User: A tyrosine on a strand of my target, a probable lipoprotein from Bacteroidota, lies against both CDR1 and CDR2 of a nanobody. What does the surrounding site want from a binder?

Target: MEKLKFTLLSLCFVLFSCKNDMKFEKSGWNQKGDLNSYKNRENMLEDLTNNHKLKGISYSKVIDLLGLPENYSDEKFNTLSYNIVTEYGNDIDPVYIKILEIKLTKDSIVENYKIVEIEN

Starting nanobody: QVQLQESGGGLVQAGGSLRLSCAASGNILRINIMGWYRQAPGKEREFVASITSSGRTFYADSVKGRFTISRDNAKNTVYLQMNSLKPEDTAVYYCAVTVDISPRGLIGDEYWGQGTQVTVSS

The predicted pose of the binder on its target:
Amino acid sequence: MEKLKFTLLSLCFVLFSCKNDMKFEKSGWNQKGDLNSYKNRENMLEDLTNNHKLKGISYSKVIDLLGLPENYSDEKFNTLSYNIVTEYGNDIDPVYIKILEIKLTKDSIVENYKIVEIEN
Amino acid sequence: QVQLQESGGGLVQAGGSLRLSCAASGNILRINIMGWYRQAPGKEREFVASITSSGRTFYADSVKGRFTISRDNAKNTVYLQMNSLKPEDTAVYYCAVTVDISPRGLIGDEYWGQGTQVTVSS
């Protein structure tokens, strides 16, 4: 743990700064980039999860903070999905997806969240 | 490429009712979430209600019990029935939808209407 963490920090120093240091800001979170991607979401994610309360807030507060999610999954029961990274190859389906999944209780309160990566 | 058209706003006395409609048109693969926001003068836009493709509904605390969201998937239209209206419900009401932009439904995009005014007089 500590050796890996130190090595990653040294690598970021050598390869210039890490991209996970933007402060969360609602307008920046919703700023679009190329190909229906979001310009800043990946860079804001650490600040969002560390410095903004997500667990225990209501659905309406999540929507006020983040906007409408891109998906709601019945298969995952009360799970909202926000696109973080989407990479296309030469296909109409993406080759890599990073999403923020927010799971709600039956009373529509944030129970937990996780970062999900899907590589195809 | 998706257009949203709100209608049904207007002036109503406190205690009255209005029904808002929002029809989505254009090149639409599948609409996932439809919802309503509102913005009163000098205030930030706030969430009002949303409805998923399976019909699950969510409401802001300030409107729960008075407003009902519904959708007609065949018409790509969302409705907001607003009952027991109060002067504090006065705002521009915006329709918003998320649509799938890939065949597997993993990626969506968000579209907004131009808004419809609701004014509730005391």
């Amino acid at each position: 743990m500590e050796k890996l963490k130190f090595t990653l920090l040294s690598l970021c120093f050598v390869l210039f700064s890490c991209k996970n240091d933007m402060k969360f800001e609602k307008s920046g979170w919703n700023q679009k980039g190329d190909l229906n991607s979001y310009k800043n979401r990946e860079n804001m994610l650490e600040d969002l999860t560390n410095n903004h309360k997500l667990k225990g807030i209501s659905y309406s507060k999540v929507i006020d903070l983040l906007g409408l999610p891109e998906n709601y999954s019945d298969e995952k029961f009360n799970t909202l999905s926000y696109n973080i990274v989407t990479e296309y190859g030469n296909d109409i389906d993406p080759v890599y997806i990073k999403i923020l999944e927010i799971k709600l209780t039956k009373d529509s309160i944030v129970e937990n969240y996780k970062i999900v990566e899907i590589e195809n | 490429q998706v257009q949203l058209q709100e209608s049904g706003g207007g002036l109503v006395q406190a205690g009255g009712s209005l029904r808002l409609s929002c029809a989505a048109s254009g090149n639409i693969l599948r609409i996932n979430i439809m919802g309503w926001y509102r913005q009163a003068p000098g205030k930030e836009r706030e969430f009002v209600a949303s409805i998923t493709s399976s019909g699950r509904t969510f409401y802001a605390d300030s409107v729960k019990g008075r407003f009902t969201i519904s959708r007609d998937n065949a018409k790509n239209t969302v409705y907001l029935q607003m009952n027991s209206l109060k002067p504090e419900d006065t705002a521009v009401y915006y329709c918003a939808v998320t649509v799938d932009i890939s065949p597997r439904g993993l990626i969506g995009d968000e579209y907004w209407g131009q808004g419809t005014q609701v004014t509730v007089s005391s």

Advisor: That tyrosine is target Y72, with both chains numbered sequentially rather than by an antibody scheme. Every complex here is modeled, and every outcome is predicted, not measured. Each step is compared with the reference, the best design so far.

User: What does I107T+G108D do in CDR3?

Advisor: Binder I107 rests on target T86, P94 and I97, while G108 grazes target E70 and N83. The pair is predicted to diminish binding and is dropped. No reliable pose emerges. Lost hydrophobic contact or an acid near E70 could be responsible.

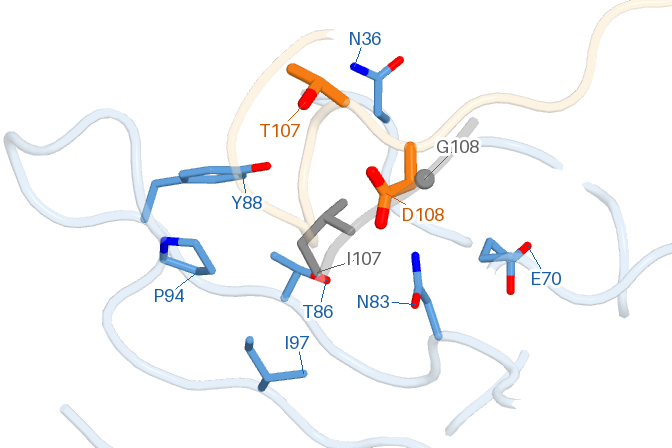
I107T+G108D is overlaid on the earlier pose, with old side chains gray, new ones orange and target residues, including E70, P94 and I97, blue. These views use one predicted model apiece and draw its polar contacts as dashes; the text follows the consensus of the predictions, so the two can differ.

User: And R104S?

Advisor: Binder R104 lies against D93 in a target loop. Predicted binding is essentially unchanged, so the reference stays. Serine only brushes D93, suggesting that the arginine contributes little in this pose.

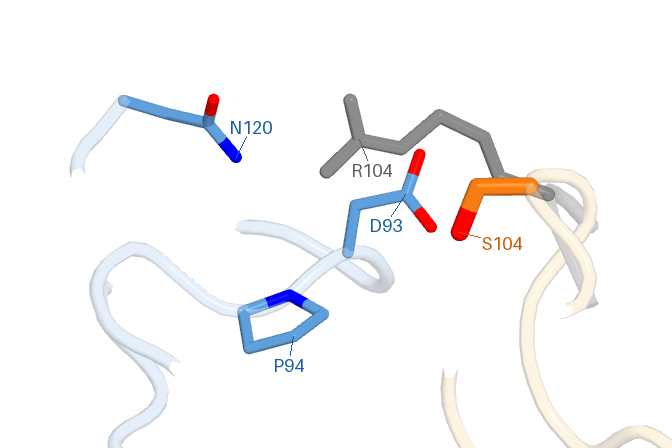
R104S is shown with target D93, P94 and N120.

User: What about P103Y next door?

Advisor: Binder P103 contacts target I92. The variant performs about equally in silico and is not kept. Tyrosine meets target D93 instead, while binder I107 loses target P94, perhaps an even trade.

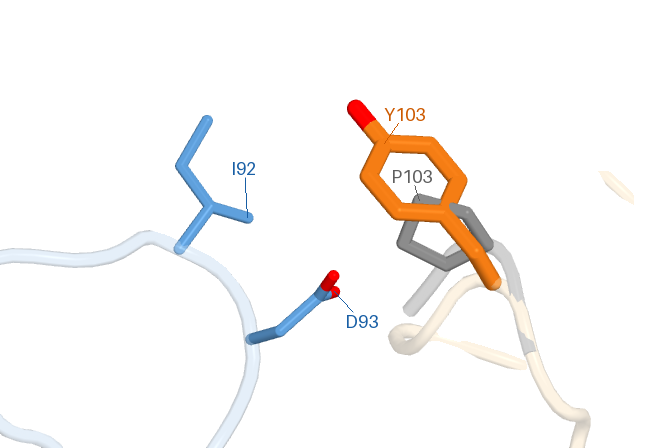
P103Y appears beside target I92 and D93.

User: How does I33N+R104Y fare?

Advisor: I33, in CDR1, nestles against target P69 and Y72, and binder R104 against target D93. The result is a large predicted loss, with no dependable pose. Asparagine may suit that nonpolar contact poorly, but neither substitution is isolated.

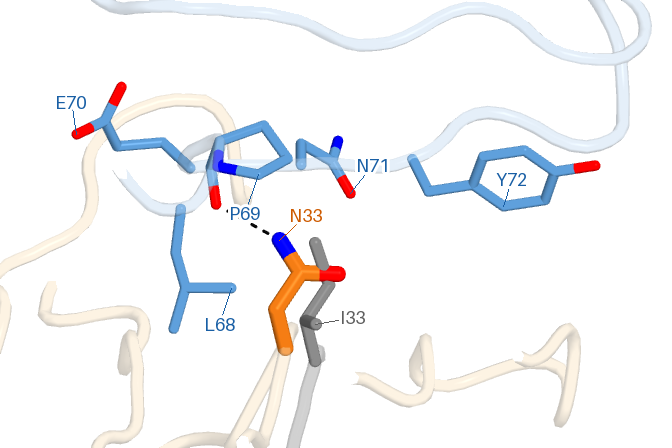
I33N is shown with target P69, N71 and Y72.

User: What if the binder takes G108F?

Advisor: The glycine just skims target E70 and N83. By the model, this variant is far less likely to bind. It cannot be placed with confidence, possibly because a bulky ring has no room beside E70.

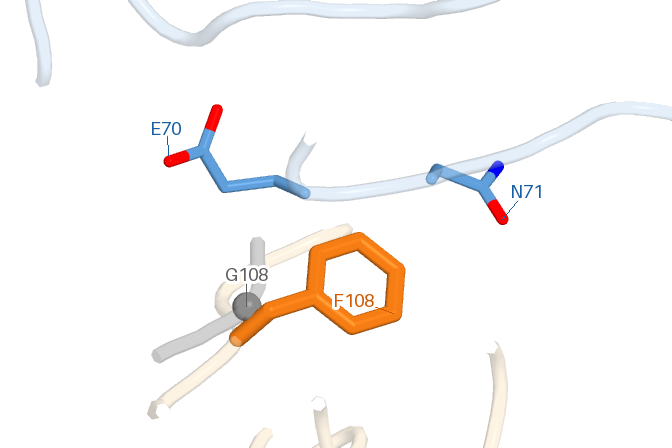
G108F appears with target E70 and N71.

User: And T98V, at the base of CDR3?

Advisor: The threonine sits against target L68 and E70. Valine is expected to enhance affinity, and this design becomes the reference. It keeps both contacts, and replacing a hydroxyl with a methyl probably suits the leucine without adding bulk. CDR3 also shifts: S102 reaches target I92 and D93, L106 trades target I97 for P94, and I101 and G105 lose their contacts.

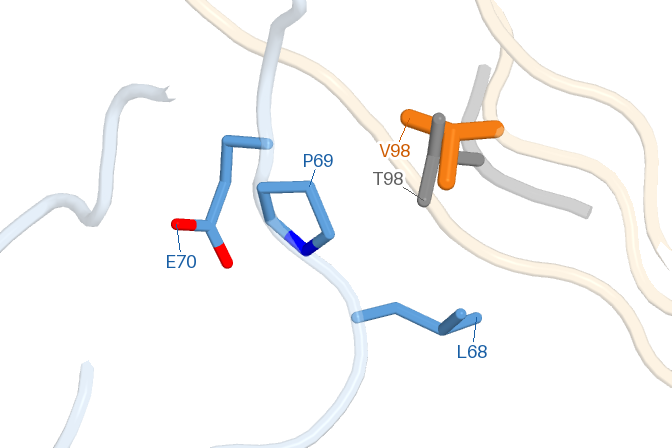
T98V is shown against target L68, P69 and E70.

User: What does R104A do from there?

Advisor: Binder R104 now forms a salt bridge with target D93 and a hydrogen bond with target N120. Alanine underperforms in silico, so arginine stays. The new residue makes no lasting contact, and binder S102 loses its packing against the target loop. A hydrogen-bond donor near D93 may matter in this pose.

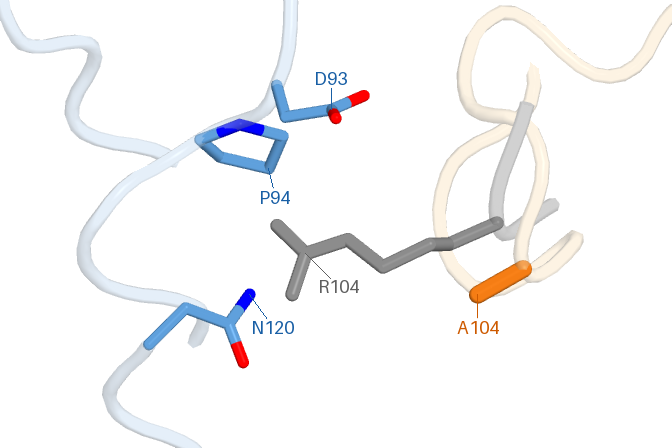
R104A appears near target D93, P94 and N120.

User: How about G108S+D109E?

Advisor: Both binder residues make only glancing contact, G108 with target E70 and D109 with target K32 and N36. Together they bring a predicted gain and join the reference. The serine lies against E70 and hydrogen-bonds to its backbone, the glutamate brushes N36, and binder I107 gains contact with N36. Neither substitution can be credited alone.

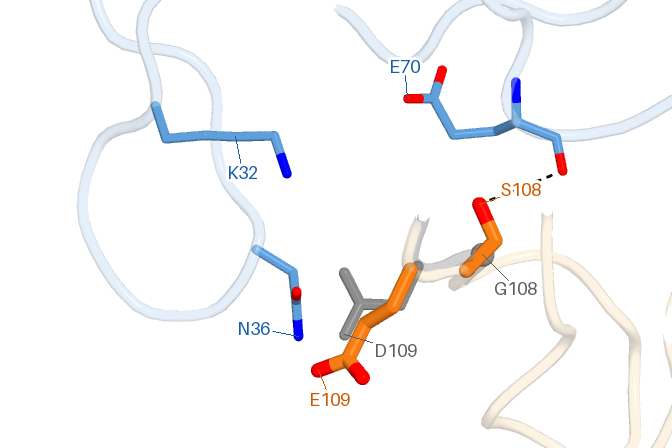
G108S+D109E is shown with target K32, N36 and E70.

User: What happens with L106A?

Advisor: Binder L106 hydrogen-bonds through its backbone to target N83. The substitution is expected to reduce affinity and is discarded. Alanine retains that bond and even adds contact with target P94, so the contacts do not explain the result.

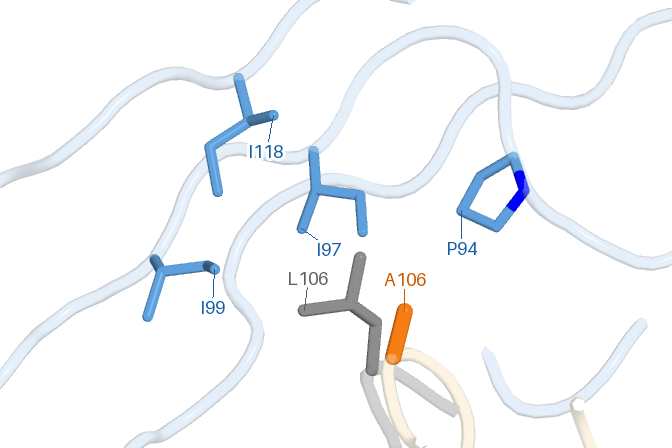
L106A appears among target P94, I97, I99 and I118.

User: And F58N+S108G?

Advisor: F58, in CDR2, rests among target Y59, Y72, L104 and S108, while the binder's own S108 bonds to the backbone of target E70. Predicted binding holds level, and the reference stands. Asparagine keeps contact with Y59 and hydrogen-bonds to target Y72 and S108. That may offset the lost ring packing, the lost E70 bond and a lost bond from binder R56 to target S108.

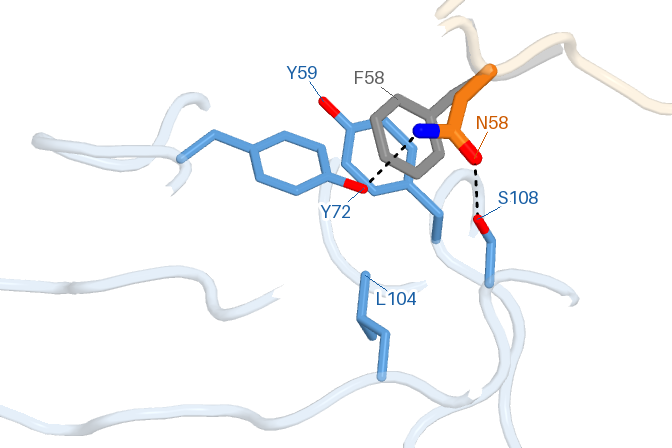
F58N is shown with target Y59, Y72, L104 and S108.

User: What about S54H+V98L?

Advisor: Binder S54 hydrogen-bonds to target D74, and V98 fits against target L68 and E70. This pair underperforms badly in silico. Histidine touches D74 without the bond, leucine only grazes target P69 and E70, and binder I33 loses P69. Leucine may be too large for the spot, though histidine could share the blame.

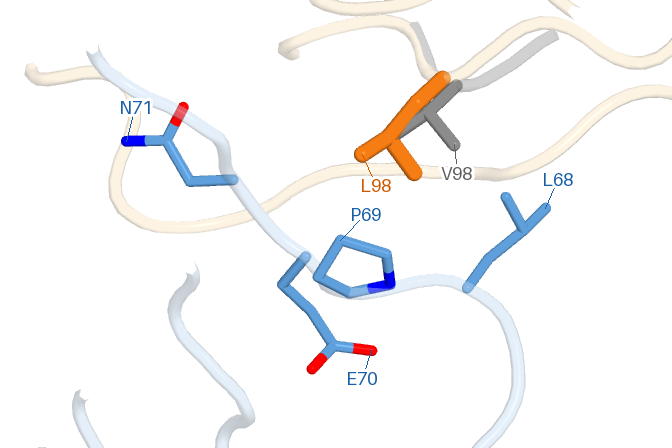
V98L appears beside target L68, P69 and E70.

User: How does N32K+S53G compare?

Advisor: N32, in CDR1, hydrogen-bonds to target N71 and the backbone of Y72, whereas binder S53 has no consistent partner. The pair is predicted to diminish binding sharply. Lysine still touches N71 but makes neither bond. Binder R56 gains a salt bridge with target D74 but loses its bond to Y72, and binder S108 loses its bond to target E70. The missing asparagine bonds are a plausible cause, although glycine could also loosen CDR2.

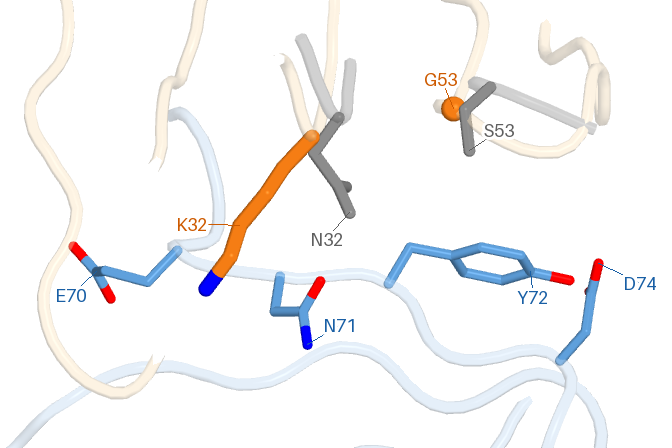
N32K+S53G is shown with target N71, Y72 and D74.

User: What does T52A+R104S do?

Advisor: Binder T52 leans on target Y72, and R104 has no stable contact in the current reference. The combination is predicted to boost binding and is carried forward. Alanine still meets Y72, serine hydrogen-bonds to target D93 through both backbone and side chain, and binder I101 reaches target I92. A closer grip on that loop may help, but R104S alone is neutral in the starting design, so T52A or the altered CDR3 may matter too.

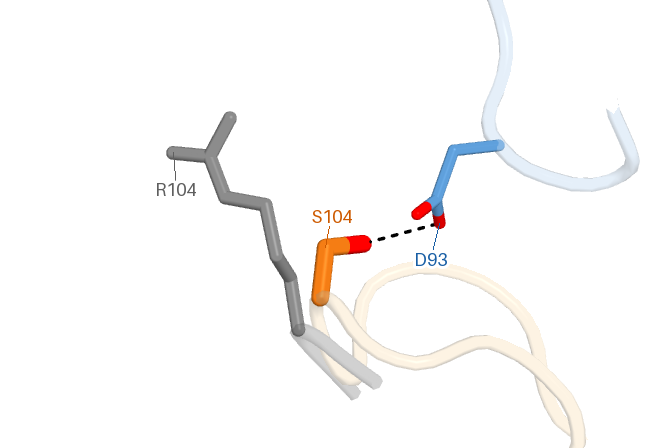
R104S appears beside target D93.

User: And F58T+S104D?

Advisor: Binder F58 lies among target Y59, Y72, L104 and S108, and binder S104 bonds to target D93. The predicted loss is large, and no trustworthy pose results. Aspartate probably repels D93, while threonine may be a poor replacement for the ring. Their effects cannot be separated.

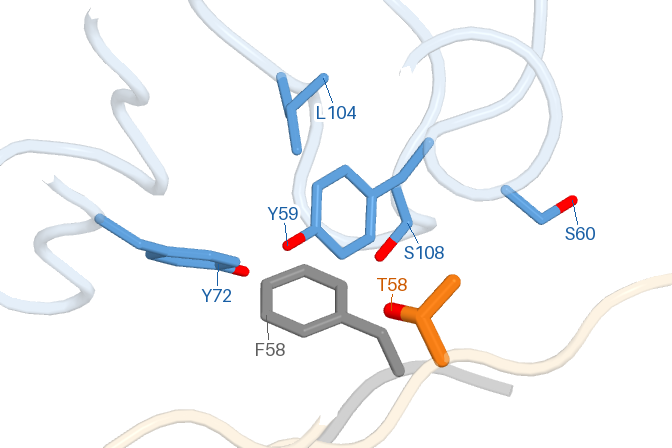
F58T is shown with target Y59, Y72, L104 and S108.

User: What about R56T+E110R?

Advisor: Binder R56 hydrogen-bonds to target Y72, N78 and S108 and to the backbone of T105 and K106. Binder E110 rests on target L68. The variant is much less likely to bind, by the model. Threonine retains only packing against Y72. The new arginine bonds to the L68 backbone and pairs with target E70, but approaches the like charge of target R41. Binder I101 and W112 also lose contacts. Dismantling the R56 network is a likely cause, perhaps compounded by repulsion.

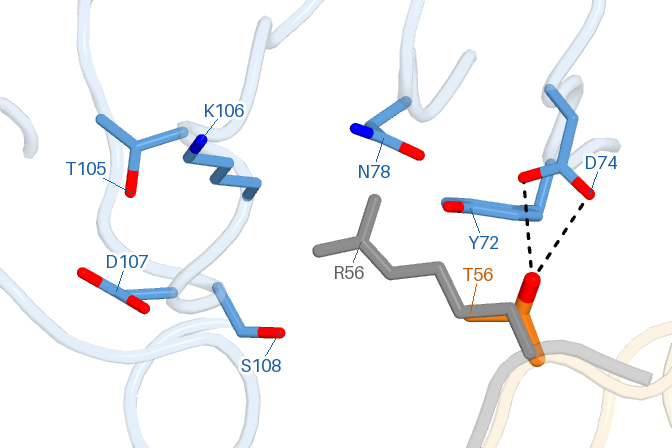
R56T appears with target Y72, N78, T105, K106 and S108.

User: How does F58N do alone?

Advisor: The ring again starts against target Y59, Y72, L104 and S108. Expected affinity hardly moves, so phenylalanine stays. Asparagine touches Y59 and hydrogen-bonds to target Y72 and S108, apparently compensating for the ring. Since F58N+S108G is also neutral, the binder's S108 may contribute little by itself.

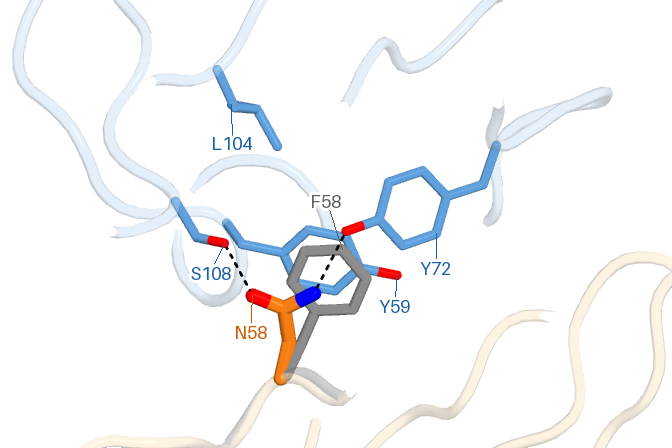
F58N is shown among target Y59, Y72, L104 and S108.

User: Which design comes out best overall?

Advisor: The one carrying T52A+T98V+R104S+G108S+D109E, which far outperforms the start in silico and has a confidently modeled interface.

Final nanobody: QVQLQESGGGLVQAGGSLRLSCAASGNILRINIMGWYRQAPGKEREFVASIASSGRTFYADSVKGRFTISRDNAKNTVYLQMNSLKPEDTAVYYCAVVVDISPSGLISEEYWGQGTQVTVSS

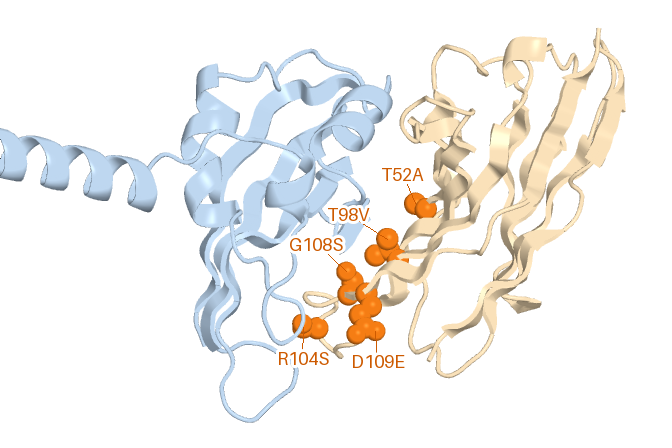
The whole final complex shows the target in pale blue and the binder in pale orange, with side chains that differ from the start as orange spheres.

User: So what does this target want?

Advisor: The predictions favor surrounding target Y72 with both hydrogen bonds and nonpolar contact: an amide at binder position 32, a hydrophobic side chain at 33 and a far-reaching arginine at 56, though each is changed only in a pair. Position 58 accepts phenylalanine or asparagine. Framework Y37, F47 and W112 cover target Y59, I63 and L68 but are never varied.

In CDR3, the models favor a compact, nonpolar valine at 98 against target L68, leucine at 106, probably isoleucine at 107, and a hydrogen-bond donor such as serine at 104 facing target D93. They argue against bulk at binder position 108, where glycine or serine fits. More tentatively, they disfavor a larger side chain at 98 and acids at 104 or 108, beside the target's D93 and E70.